The site on this DUF503 domain-containing protein poses a problem of mixed chemistry. Acidic side chains, an arginine, exposed loop backbone and a small hydrophobic patch share one surface, and a binder has to cover the greasy parts without leaving polar groups buried and unpaired. Nothing here is measured in a lab: structures and outcomes alike are computed predictions.

Target sequence: MRIGICTLYLTISDSQSLKEKRQVLKSLKDQIRNKFNVSIAEVEGQNHRRQAKLGIACIDNDTQNANRVLSKVVSFVEQFRLAEMVNYEIEII

Starting antibody Fv: VH: EVQLVESGGGLVQPGGSLRLSCATSGFTFGKYWLSWVRQAPGKGLVWIGEVDRSGSLINYTPSLKDQFTISRDNAKNTLYLQMNSLRAEDTAVYYCTRVVLRIDGAIIFYIDYWGQGTLVTVSS VL: DIQMTQSPSSLSASVGDRVTITCRASQDIGGNLNWYQQKPGKAPKLLIYYTDSLESGVPSRFSGSGSGTDFTFTISSLQPEDIATYYCQQVLRKSSTFGQGTKLEIK

Modelled complex:
């Protein structure tokens, strides 16, 4: 059993308020949960108007499967229209 | 009244460059996303790309991003399209569009106004 | 890259007919689909946004429905002024795409 951990560093540059940023992030998190079998939460930047850090976790049989799932999540987020991915990190434990 | 007026189209040689402008009036320019859409004669609509309210986030159709550059000047209420290395298949009417972004339970994007278009012809 | 396929590519119908055009997305786009009308020689015009929301000033005979990958555009009673090409557009991803269009003619 392996645990995959993905950290996403995002900029929501078009956001004009914290309310608007929260709505954007809620939509992104809901889309990820609907498409992938993962846990997701905002882990930092809740009070920052333009920046967000999302934590994502999955459980899988082996390292290759966990990495494949998280890589697909990263690709999905790269296509999300209202955010720019500044960086990401994947760790399998 | 909302107006989007494209200019700068015309005849250009293959391999050439052309810069299109879209002058806008009748609305608060900085509150809207903007986009470019083209249509080859007798063909369908092709989305080129878009720019956010400040000009900082720009998205492109992937096959066009190395050839086209979108920018906006909020002080002049003007949208631009820089086109490089033009080919015959780039011959089209180019439309400037106003894009509404609404965030209310869902993220909603749509084009609510189109310009009249400007014709770009790429021919020897 | 999300492909949008409209059906049919063209159709003819009589005034008063119910007209249905479909749009299929290559992947789930939720409700992120718009419909545009383009009359000959003119720029396109928005009719419907976010699947089923009617733009201001658009006649009520136009409607939209669907979700996910399958979407329908309906004219409940065709009028002569509805001669146009109709396009769907997905707006979910960074690269938006249009359907190939459906040309509507009056018999």
């Amino acid at each position: 059993m392996r645990i995959g951990i993905c950290t996403l560093y995002l900029t929501i540059s078009d956001s004009q308020s914290l309310k608007e940023k929260r709505q954007v992030l809620k939509s992104l998190k809901d889309q990820i949960r609907n498409k992938f079998n993962v846990s997701i939460a905002e882990v930092e930047g809740q009070n920052h108007r333009r920046q967000a850090k999302l934590g994502i976790a999955c459980i899988d049989n082996d390292t290759q499967n966990a990495n494949r799932v998280l890589s697909k999540v990263v690709s999905f987020v790269e296509q999300f229209r209202l955010a720019e991915m500044v960086n990401y990190e994947i760790e399998i434990i | 009244e909302v107006q989007l007026v494209e200019s700068g189209g015309g005849l250009v040689q293959p391999g050439g460059s052309l810069r299109l402008s879209c002058a806008t009036s009748g609305f608060t320019f900085g509150k809207y996303w903007l986009s470019w859409v083209r249509q080859a004669p007798g063909k369908g609509l092709v989305w080129i790309g878009e720019v956010d309210r400040s000009g900082s986030l720009i998205n492109y159709t992937p096959s066009l991003k190395d050839q086209f550059t979108i920018s906006r000047d909020n002080a002049k209420n003007t949208l631009y399209l820089q086109m490089n290395s033009l080919r015959a298949e780039d011959t089209a009417v180019y439309y400037c569009t106003r894009v509404v972004l609404r965030i209310d339970g869902a993220i909603i994007f749509y084009i609510d106004y189109w310009g009249q278009g400007t014709l770009v012809t790429v021919s020897s | 890259d999300i492909q949008m396929t409209q059906s049919p590519s063209s159709l003819s119908a009589s005034v008063g007919d119910r007209v249905t055009i479909t749009c299929r997305a290559s992947q789930d786009i939720g409700g992120n689909l718009n419909w545009y009308q383009q009359k000959p020689g003119k720029a396109p015009k928005l009719l419907i946004y976010y699947t089923d929301s009617l733009e201001s000033g658009v006649p009520s005979r136009f409607s939209g429905s669907g979700s996910g990958t399958d979407f329908t555009f309906t004219i409940s009673s065709l009028q002569p002024e509805d001669i146009a090409t109709y396009y769907c557009q997905q707006v979910l991803r960074k690269s938006s795409t249009f359907g190939q269009g459906t040309k509507l003619e009056i018999k």

Numbering is sequential along each chain, with no antibody scheme applied. Binder residues are marked VH or VL, and unmarked residues are the target's.

At the start, VH W33 and VH R53 hydrogen-bond to D14, and VH R53 forms salt bridges with D14 and E20. VH E50 pairs with R81. CDR-H3 lays hydrophobic side chains against Q23, S27, F80 and L82, while VL K94 hydrogen-bonds to the backbone of E78, Q79 and A83. This design is the first lead, and each variant is built on and compared with the current lead.

## Variant 1: VL 91, 92 and 94

With V to D at position 91, L to W at 92 and K to H at 94, all in VL, the predicted hold is far looser than the current lead's. The variant cannot be placed reliably, so its contacts are unknown. Before the change, VL V91 bonds to R81 through its backbone and VL K94 grips the surrounding loop, but no single substitution can be blamed.

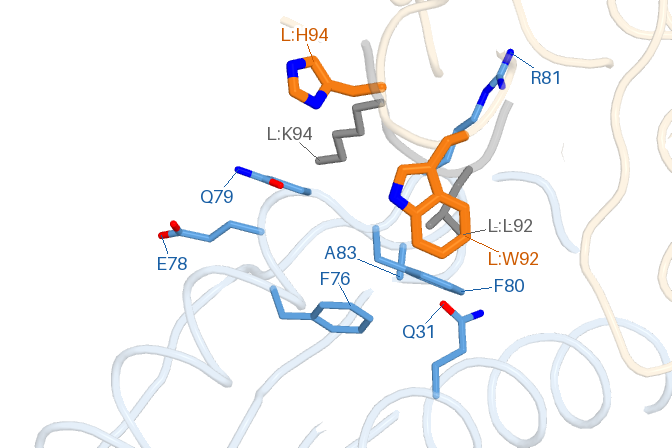
VL K to H at 94 and L to W at 92, with old side chains gray, new ones orange and target residues, including Q79 and R81, blue. In every panel, a dashed line is a polar contact in that particular model; the discussion ignores those that don't recur across predictions.

## Variant 2: VH 53 and 103

VH R to K at position 53 with I to F at 103 looks like a step backward in predicted binding. VH K53 merely rests against D14, without arginine's hydrogen bonds and salt bridges, and VH L57 leaves E84. VH F103 adds E20 and V24 to the existing Q23 contact, so the polar losses are the likelier cause.

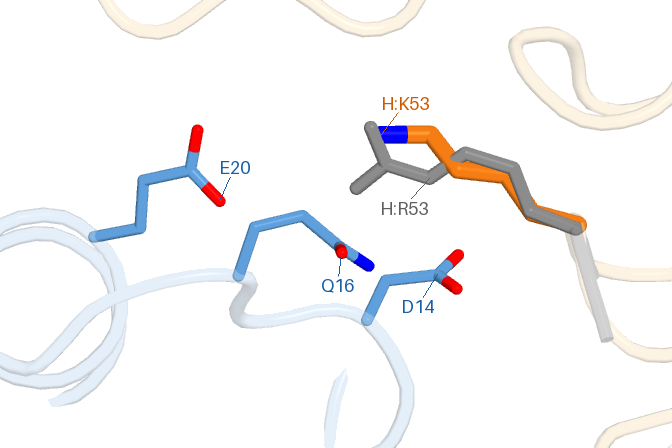
VH R to K at 53, with D14, Q16 and E20.

## Variant 3: VH 52 and 53

With VH D to E at position 52 and R to K at 53 introduced, predicted affinity falls. VH E52 reaches S13 but still holds a negative charge near D14. VH K53 pairs with D14 and misses E20, suggesting that lysine's single amine cannot replace arginine's broad guanidinium group between these acids.

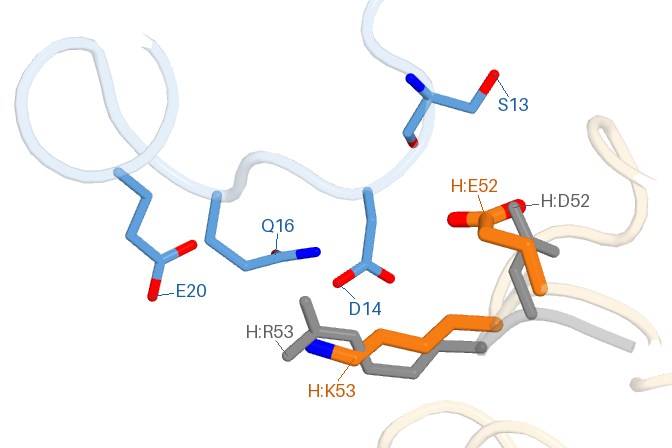
VH R to K at 53 and D to E at 52, with S13, D14 and E20.

## Variant 4: VH 52 and 109

Per the model, VH D to S at position 52 with F to N at 109 probably leaves affinity unchanged, and the current lead stays. VH S52 replaces a like-charge approach to D14 with a hydrogen bond, while VH S54 and VH S56 gain bonds to D14 and S13, respectively. However, VH W33 loses D14, and VH N109 gives up L82 and only grazes R81. The gains and losses may cancel.

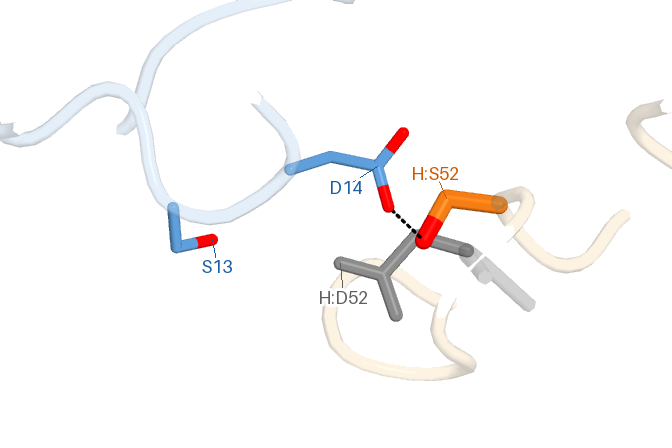
VH D to S at 52, with S13 and D14.

## Variant 5: VH 109, VL 91 and 94

VH F to L at position 109, with VL V to I at 91 and K to R at 94, is a predicted wash and is not kept. VH L109 retains R81 but loses L82. VL I91 preserves the backbone bond to R81, and VL R94 keeps lysine's backbone partners while adding F80, so arginine appears a workable donor here.

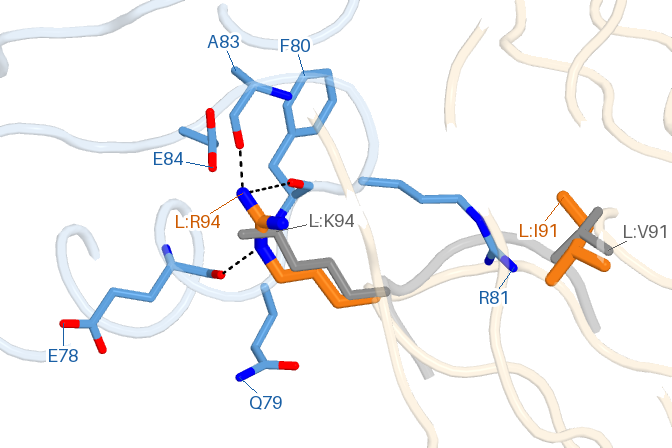
VL K to R at 94 and V to I at 91, with E78, F80, R81 and A83.

## Variant 6: VH 107, VL 94

Judged against the current lead, VH I to L at position 107 with VL K to Q at 94 has a looser predicted hold. VH L107 still covers S27, F80 and L82. VL Q94 trades the A83 backbone bond for one to F80 and stops touching R81, while VL R93 gains a bond to Q79. A neutral amide may suit these backbone carbonyls less well than a cation.

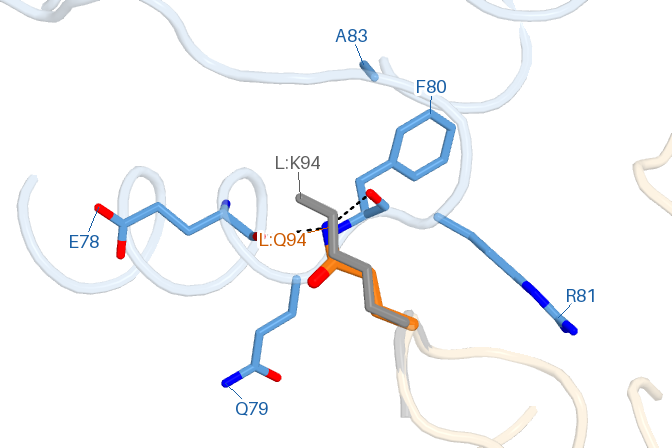
VL K to Q at 94, with E78, F80 and A83.

## Variant 7: VH 53, VL 91

VH R to N at position 53 with VL V to H at 91 looks like a large step backward in predicted binding. No dependable pose emerges. Asparagine cannot form arginine's salt bridges to D14 and E20, and histidine might crowd R81, but neither explanation can be checked.

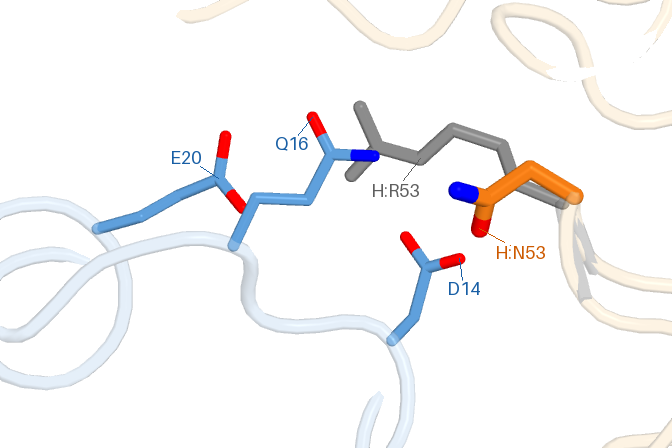
VH R to N at 53, laid onto the earlier design's pose, with D14, Q16 and E20.

## Variant 8: VL 91 and 93

With VL V to T at position 91 and R to T at 93 introduced, predicted affinity rises, and this variant becomes the current lead. The contacts do not explain why: VL T91 keeps the backbone bond to R81, and VL T93 still lies against Q79. Removing a positive charge near R81 may help, though neither substitution is tested alone.

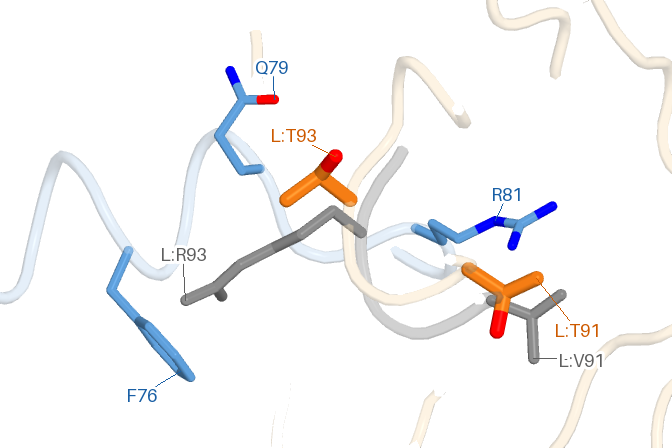
VL R to T at 93 and V to T at 91, with F76, Q79 and R81.

## Variant 9: VH 54, VL 94

Per the model, VH S to N at position 54 with VL K to Y at 94 probably lowers affinity sharply. VL Y94 keeps the main-chain bond to Q79 but loses lysine's bonds to the E78 and A83 backbone. VH N54 gains a hydrogen bond to D14, yet VH D52 loses its packing there and VH R53 its backbone bond. Either disturbed region could contribute.

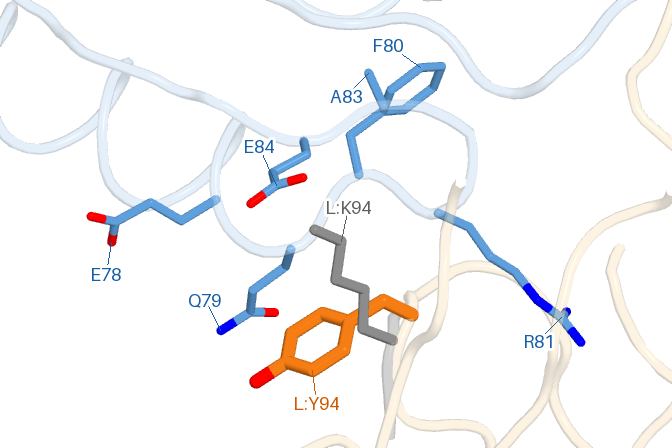
VL K to Y at 94, with E78, Q79, R81 and A83.

## Variant 10: VH 59, VL 93

VH N to Y at position 59 with VL T to A at 93 computes as a probable wash and is not carried forward. Where asparagine only brushes R81, VH Y59 leans on it and bonds to E84 and the L82 backbone. VL A93 adds a backbone bond to R81. Meanwhile VH R53 loses its E20 salt bridge and a bond to D14, possibly offsetting the gains.

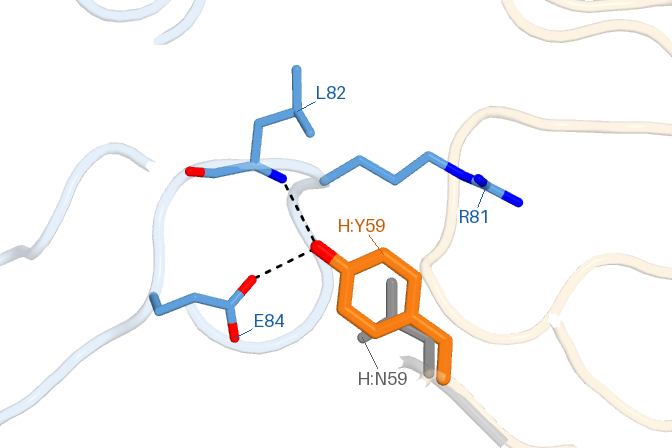
VH N to Y at 59, with R81, L82 and E84.

## Variant 11: VH 57 and 105, VL 91

Against the current lead, VH L to N at position 57 and G to V at 105, with VL T to E at 91, gives a looser modelled hold. VH N57 keeps E84 but loses L82, and VH 105 still makes no lasting contact. VL E91 gains a salt bridge to R81, which may add little because VH E50 already pairs with that arginine.

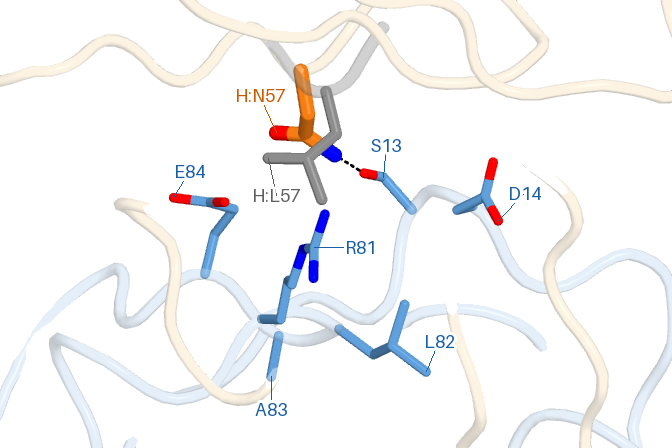
VH L to N at 57, with L82 and E84.

## Variant 12: VH 109, VL 92

VH F to L at position 109 with VL L to F at 92 looks like a setback in predicted binding. VH L109 again loses L82, while VL F92 exchanges glancing contacts for packing against F76. Since VH L109 is tolerated in variant 5, suspicion leans toward the new ring, although the backgrounds differ.

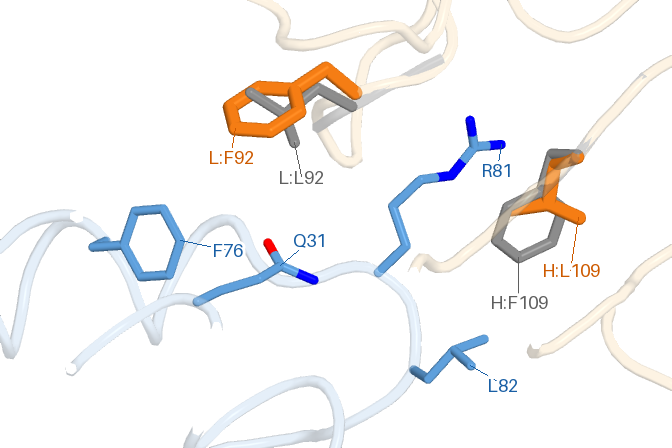
VL L to F at 92 and VH F to L at 109, with F76, R81 and L82.

## Variant 13: VH 53 and 109, VL 93

With VH R to L at position 53, VH F to W at 109 and VL T to S at 93, expected affinity falls. VH L53 touches D14 but loses every polar bond that arginine makes, plausibly the main cost. VH W109 retains R81 and L82, while VL S93 only skims Q79.

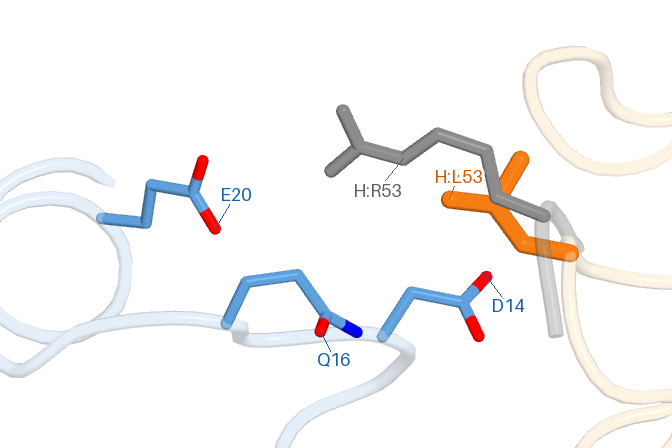
VH R to L at 53, with D14, Q16 and E20.

## Variant 14: VL 93 and 94

Per the model, VL T to I at position 93 with K to H at 94 probably lowers affinity. VL I93 meets Q79 as threonine does. VL H94 keeps the bonds to E78 and Q79 but loses A83 and F80, suggesting that histidine lacks the reach or charge this loop needs.

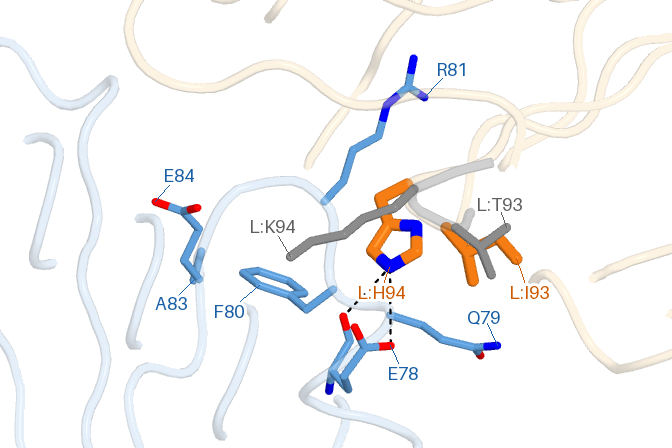
VL K to H at 94 and T to I at 93, with Q79, F80 and A83.

## Variant 15: VH 59 and 109, VL 94

VH N to G at position 59 and F to A at 109, with VL K to R at 94, is a large predicted impairment. VH A109 loses L82 and scarcely reaches R81, and VH G59 drops its faint R81 contact. VL R94 bonds to the loop backbone but misses E78. Because variant 5 tolerates that arginine, the two truncations around R81 seem more likely responsible.

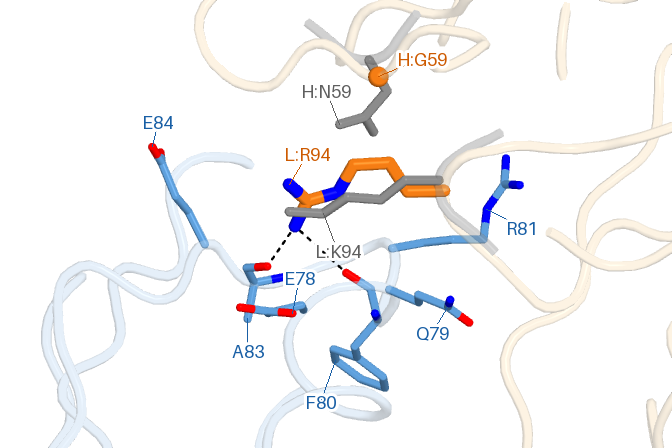
VL K to R at 94 and VH N to G at 59, with E78, R81 and A83.

## Variant 16: VH 54 and 57, VL 92

Judged against the current lead, VH S to T at position 54 and L to Y at 57, with VL L to M at 92, has a looser predicted grip. VH Y57 leaves L82 but gains S13 and bonds to the R81 and A83 backbone. VL M92 reaches F76, and VH 54 remains without a stable contact. These mostly added contacts do not readily explain the decline.

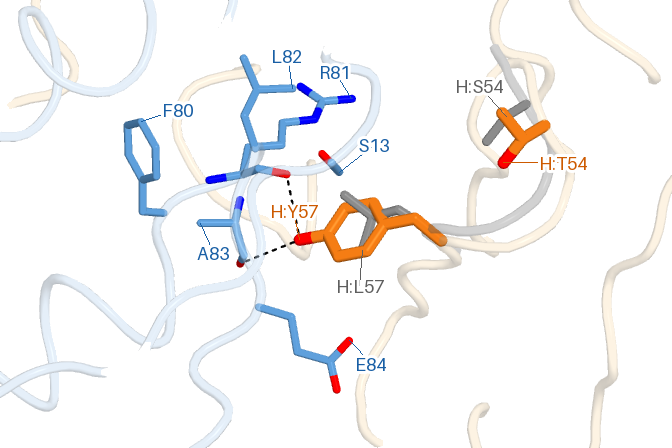
VH L to Y at 57 and S to T at 54, with S13, L82, A83 and E84.

## Variant 17: VH 103 and 106, VL 55

VH I to L at position 103 and A to G at 106, with VL E to Q at 55, looks like an improvement in predicted binding and becomes the current lead. VH L103 spreads from Q23 onto E20 and V24, VH G106 grazes S27, and VL 55 still makes no regular contact. Broader packing on the helix is a plausible cause, but no variant isolates it.

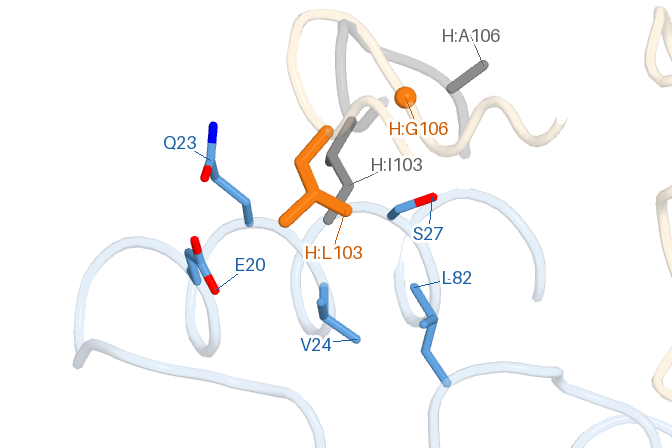
VH I to L at 103 and A to G at 106, with E20, Q23, V24 and S27.

## The resulting design

Variant 17 is the overall best, combining its own substitutions with the two VL threonines from variant 8. It is predicted to bind better than the start, with moderate confidence in the modelled interface.

Final sequence: VH: EVQLVESGGGLVQPGGSLRLSCATSGFTFGKYWLSWVRQAPGKGLVWIGEVDRSGSLINYTPSLKDQFTISRDNAKNTLYLQMNSLRAEDTAVYYCTRVVLRLDGGIIFYIDYWGQGTLVTVSS VL: DIQMTQSPSSLSASVGDRVTITCRASQDIGGNLNWYQQKPGKAPKLLIYYTDSLQSGVPSRFSGSGSGTDFTFTISSLQPEDIATYYCQQTLTKSSTFGQGTKLEIK

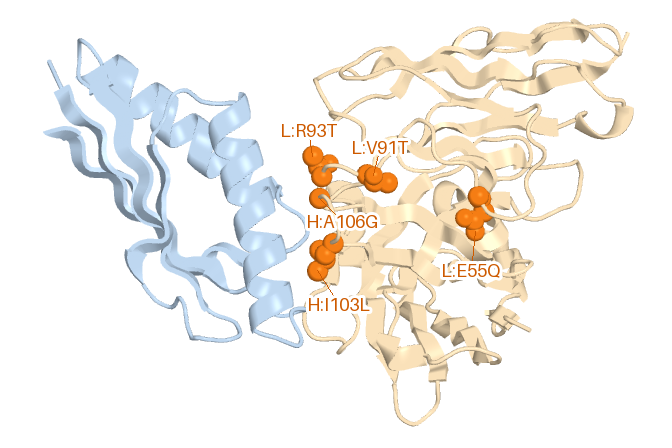
The whole final complex, with the target pale blue, the binder pale orange and side chains that differ from the start as orange spheres.

## What this target wants

The predictions favor two cationic anchors. VH 53 needs arginine to span D14 and E20, and VL 94 needs a long, charged donor, lysine or possibly arginine, for the backbone from E78 to A83. Around them, the best design keeps VH W33 on D14 and VH E50 paired with R81.

They also favor hydrophobic cover for L82 from VH L57, VH L101, VH I107 and VH F109, with VH L103 along the helix. In CDR-L3, threonines at VL 91 and VL 93 do better together than the original valine and arginine.

Because substitutions always come in groups, the cautions are inferences. The predictions argue against replacing VH R53 or VH L57, putting a neutral or aromatic residue at VL 94, placing an acid at VL 91, using an aromatic or longer side chain at VL 92, or shrinking VH 59 and VH 109 together. Extra hydrogen bonds and salt bridges bring no predicted gain here when existing anchors or L82 packing are lost alongside them.